Q: What is the target?

A: An MmcQ/YjbR family DNA-binding protein from Rhizobiaceae. The site spans strands, loops and a helical stretch, mixing aromatic and charged side chains.

Q: Here is the target sequence: MISDDLVVIALGMPGARESAHFGKRDFRVGEKVFMTLPEAGRAVLKFTPDQQALVLETDPGLCAPVQGGWGLKGWTSLYFDGADAARVRELIDTAWRNVAPKKLVAASLP

And the starting 89-residue minibinder: SAFEKVLKELEEEIKRSEKRWEEVKEEIRKSGLSEEEVEEEIKKKGLEEAHQVIYEIHDIIDENEELSEEEIKELLKWAEKVLKKVFGV

How do they meet?

A: Binder helix 2 runs past target V33, K46 and W75, helix 3 meets target E31, and both flank target F22. Residues not marked as the target's are the binder's. All structures and outcomes here are computed and would need experimental confirmation.

Q: If the binder carries A50->Q and E80->K in the first trial, does binding get stronger?

A: No, predicted binding weakens greatly. Originally A50 rests against target F22 and E80 forms a salt bridge with target R28. The variant has no reliable placement. Crowding and charge repulsion are plausible, but neither change is isolated. The start remains the incumbent, our best design so far.

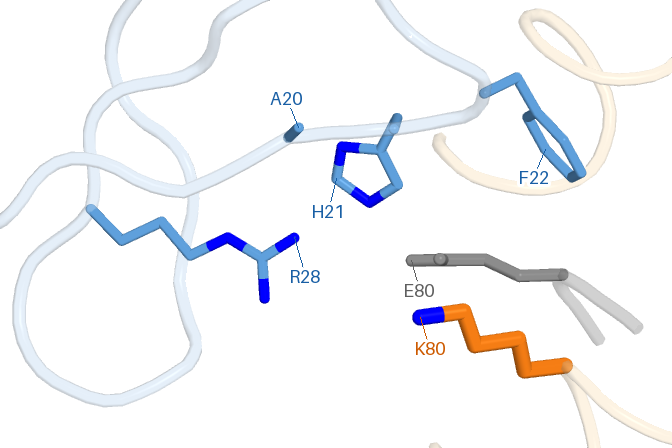
E80->K near target H21, F22 and R28, with the old side chain gray, the new orange and target residues blue. Each close-up shows one of several predicted models, with close polar atoms joined by dashes; the description keeps to bonds found in a majority of the models.

Q: Should the E9->K, V89->I variant bind worse than the incumbent?

A: No, it is predicted to bind better, and both changes carry forward. Position 9, in helix 1, has no lasting target contact either way. Loop residue 89 still touches target F22, which E80 now reaches while losing its bridge to target R28. Isoleucine may enclose the ring better, though the credit cannot be divided.

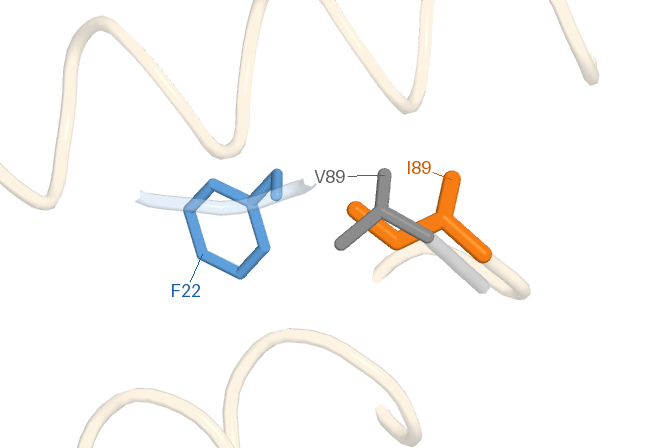
V89->I beside target F22.

Q: Does D62->E raise, lower or preserve binding?

A: It lowers predicted binding sharply. The longer helix 2 side chain keeps target K32 and adds target E31, but D59 loses its hydrogen bond and packing with target W75. The extra reach may unsettle that neighbour.

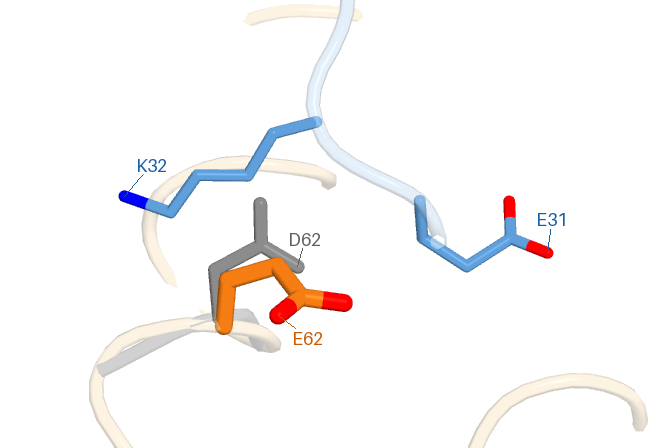
D62->E near target E31 and K32, with the old binder overlaid on the new pose.

Q: How would you characterise E13->K with E56->D?

A: Greatly impaired binding, as modelled. Position 13 loses a faint contact with target W70. E56 lies against that ring, whereas the shorter aspartate only grazes target W70 and K73. Lost reach may matter, though either change could be responsible.

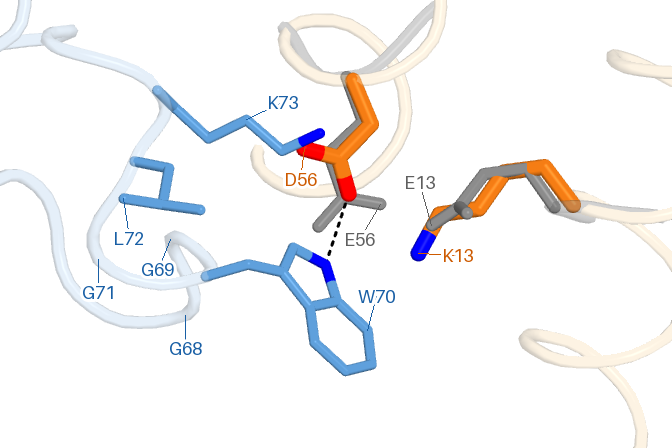
E56->D and E13->K around target G69, W70 and K73.

Q: Would you keep or drop H58->I?

A: Drop it; predicted binding suffers. In helix 2, H58 hydrogen-bonds to target H21 and touches target V33. Isoleucine meets target V33 and W75 but cannot form that bond, which the added packing apparently fails to replace.

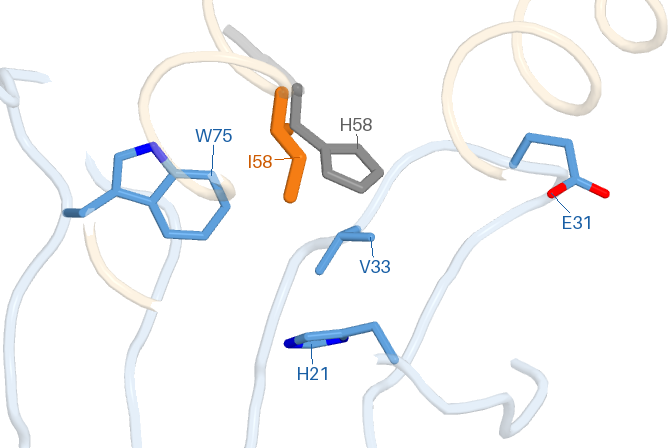
H58->I among target H21, E31, V33 and W75.

Q: Would A50->Y strengthen binding?

A: No, it is expected to weaken greatly, and no dependable bound arrangement emerges. Alanine sits against target F22, probably leaving no room for a ring. That also fits the earlier glutamine trial.

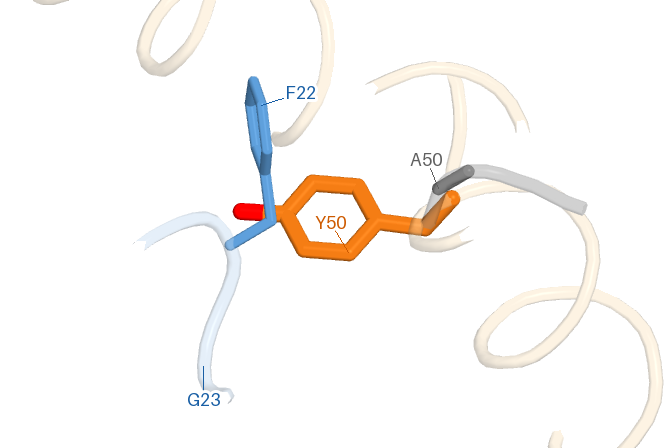
A50->Y beside target F22 and G23.

Q: Should R20->L with E63->D bind worse than the incumbent?

A: Yes, worse in the prediction. Helix 1 loses R20's light touch on target W70, and helix 2 loses E63's salt bridge to target K73. Aspartate may be too short, but its effect is not isolated.

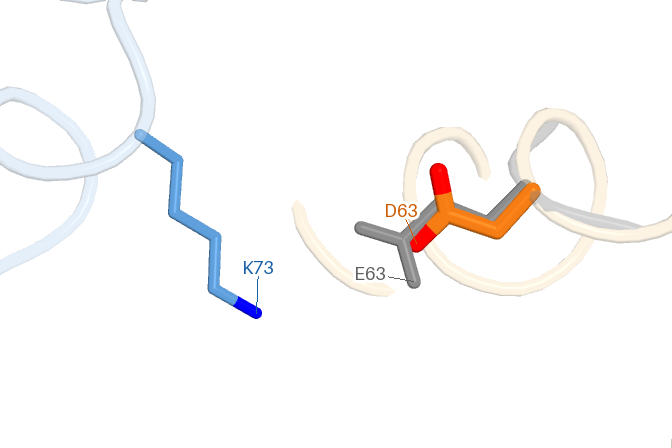
E63->D beside target K73.

Q: Does R20->Q with H58->V raise, lower or preserve binding?

A: It lowers computed binding. Position 20 again leaves target W70. Valine touches target W75 but gives up histidine's contacts with target H21 and V33, consistent with the hydrogen bond mattering, although both changes may contribute.

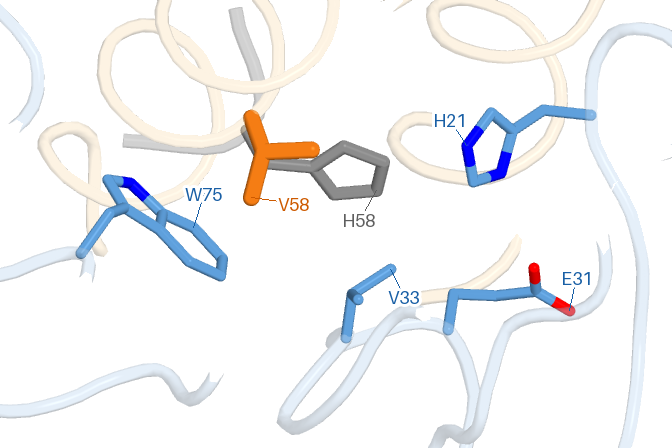
H58->V among target H21, E31, V33 and W75.

Q: What is the outcome of E63->Q?

A: Improved predicted binding, making this the incumbent. The salt bridge to target K73 becomes a glancing contact from neutral glutamine. The contacts do not explain the gain.

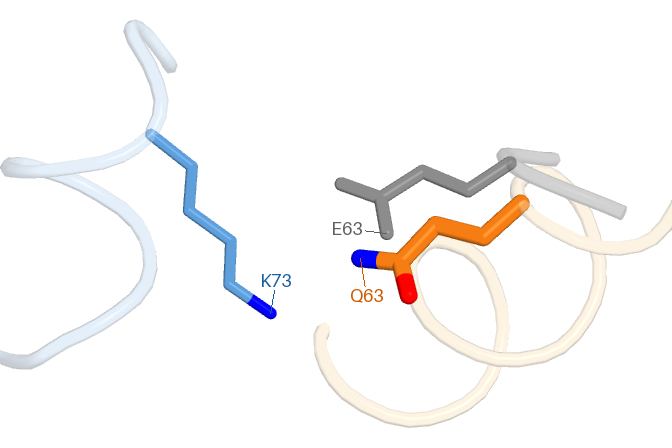
E63->Q beside target K73.

Q: Would you keep Q63->Y with the binder's K73->Y?

A: Drop it; modelled binding suffers badly. Y63 has no stable target contact, while Y73, in helix 3, still meets target E31. Removing a positive charge beside that acid may hurt, but this trial cannot separate the changes.

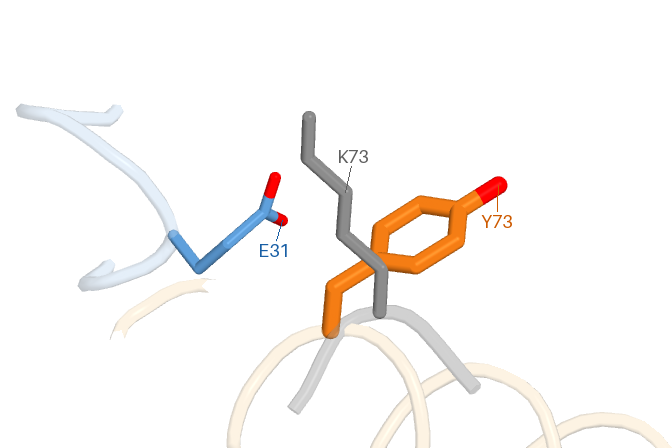
The binder's K73->Y beside target E31.

Q: If the binder carries H51->L and Q63->E, does binding strengthen?

A: Yes, it is predicted to, and this becomes the incumbent. In helix 2, H51 touches target K24 and P38; leucine meets target F22 and K24. E63 regains its bridge to target K73. Only L51 distinguishes this design from the earlier, lower-ranked incumbent with E63, so leucine earns credit, probably through nonpolar packing on the ring.

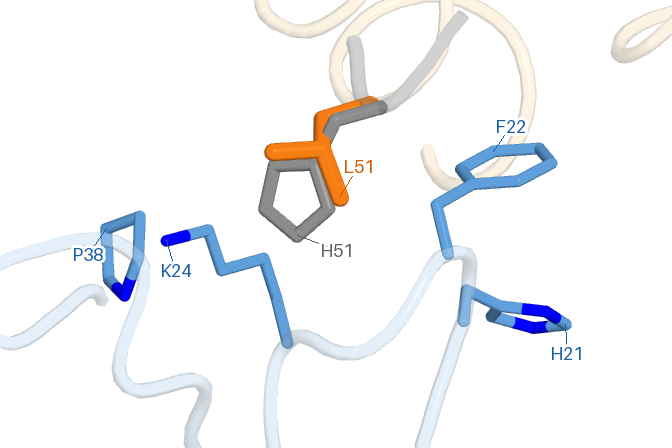
H51->L among target H21, F22, K24 and P38.

Q: Should Q52->Y bind worse than the incumbent?

A: Yes, the prediction is worse. Q52, in helix 2, touches target W70, and tyrosine adds target V66 and W75. However, hydrogen bonds from Y55 to target D26 and from D59 to target W75 disappear, suggesting that the bulk displaces useful polar contacts.

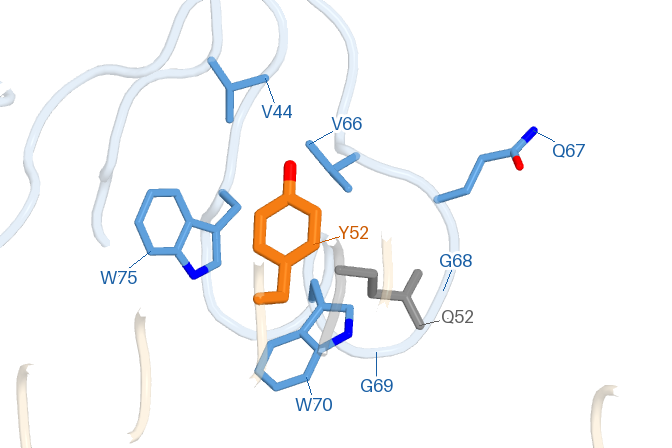
Q52->Y near target V66, W70 and W75.

Q: Does L76->E raise, lower or preserve binding?

A: It lowers expected binding. This helix 3 leucine lies against target E31. Glutamate gains a salt bridge with target R28 but puts negative charge beside target E31, and Y55 loses its bond to target D26. Those costs may outweigh the bridge.

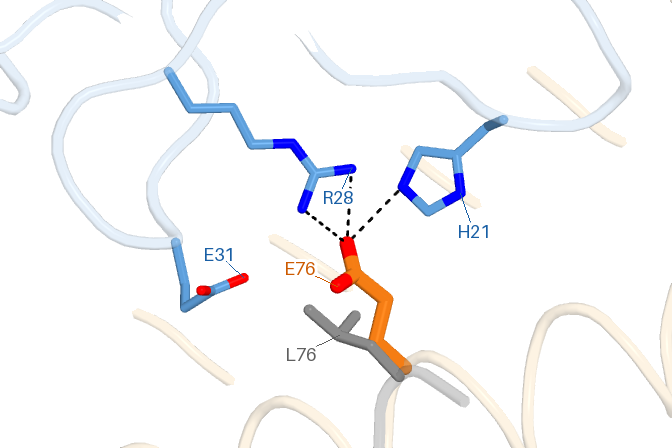
L76->E near target H21, R28 and E31.

Q: How would you characterise K84->R?

A: Essentially unchanged predicted binding, so the incumbent stays. Either side chain reaches from helix 3 to target F22, presumably offering a similar hydrocarbon stem.

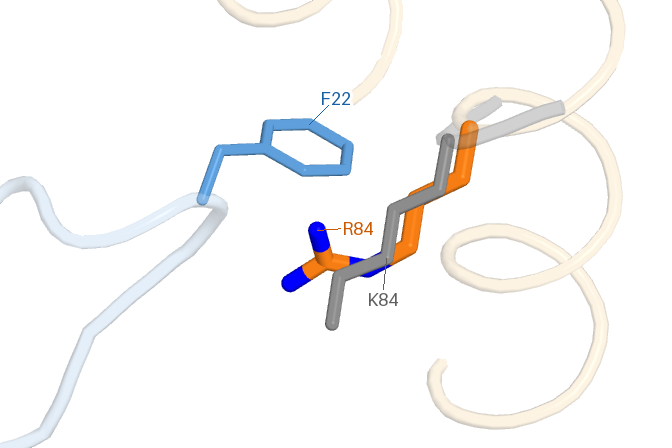
K84->R beside target F22.

Q: Would you keep or drop E18->K with E69->R?

A: Either way; computed binding hardly shifts, and the incumbent stays. Position 18 has no lasting target contact. In helix 3, arginine turns a like-charge approach to target E31 into a salt bridge but comes near positive target R17, so the effects may cancel.

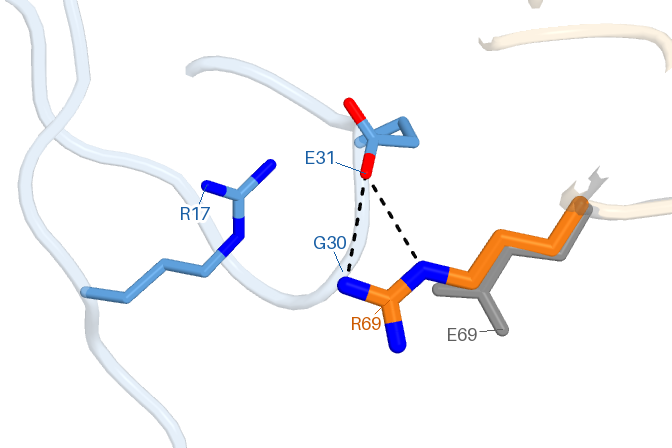
E69->R near target R17, G30 and E31.

Q: Would E63->D with L76->R make binding stronger?

A: No, much weaker in the prediction. Arginine keeps leucine's contact with target E31 and adds a salt bridge, but binder K73 loses that residue. Aspartate again forfeits the bridge to target K73, and D59 stops packing against target W75. Neither change can be blamed alone.

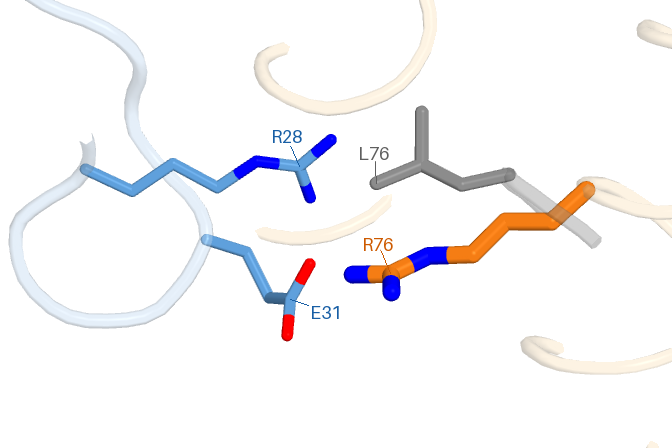
L76->R near target R28 and E31.

Q: Should H58->A with K77->E bind worse than the incumbent?

A: Yes, far worse as modelled. Alanine loses histidine's hydrogen bonds to target H21 and the backbone of target E31, plus its packing against target V33. Position 77 has no persistent contact before or after. Losing histidine is the likelier cause, though the charge reversal may contribute.

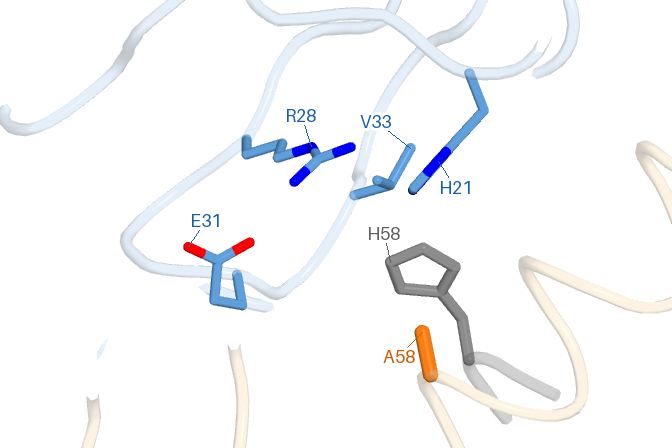
H58->A among target H21, R28, E31 and V33.

Q: Which design is best overall?

A: The one carrying E9->K, H51->L and V89->I, predicted to bind far better than the start: SAFEKVLKKLEEEIKRSEKRWEEVKEEIRKSGLSEEEVEEEIKKKGLEEALQVIYEIHDIIDENEELSEEEIKELLKWAEKVLKKVFGI

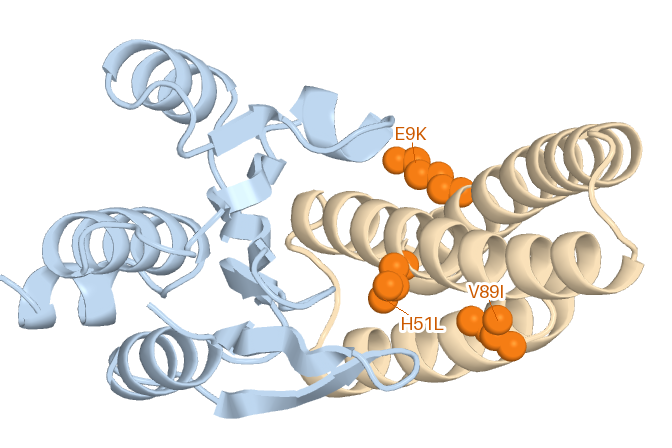
The final complex, with the target pale blue, the binder pale orange and side chains that differ from the start as orange spheres.

Q: What does this target want from a binder?

A: The predictions favor a snug nonpolar surround for target F22: small A50, with L51, I54, L83, I89 and lysine or arginine at 84. Along helix 2, they favor side chains that both pack and hydrogen-bond: Y55 with target D26, E56 with target W70, H58 with target H21 and V33, and D59 with target W75, alongside its salt bridge to target K46. Leucine suits position 76 beside target E31. Position 63 accepts glutamate or glutamine, so its salt bridge appears dispensable.

They disfavor bulk at 50 or 52, lengthening D62, aliphatic replacements for H58 and an acid at 76. Shortening E56 or E63 also looks risky, though that evidence comes from paired changes. Extra contacts seem to help little when they disturb the existing hydrogen bonds.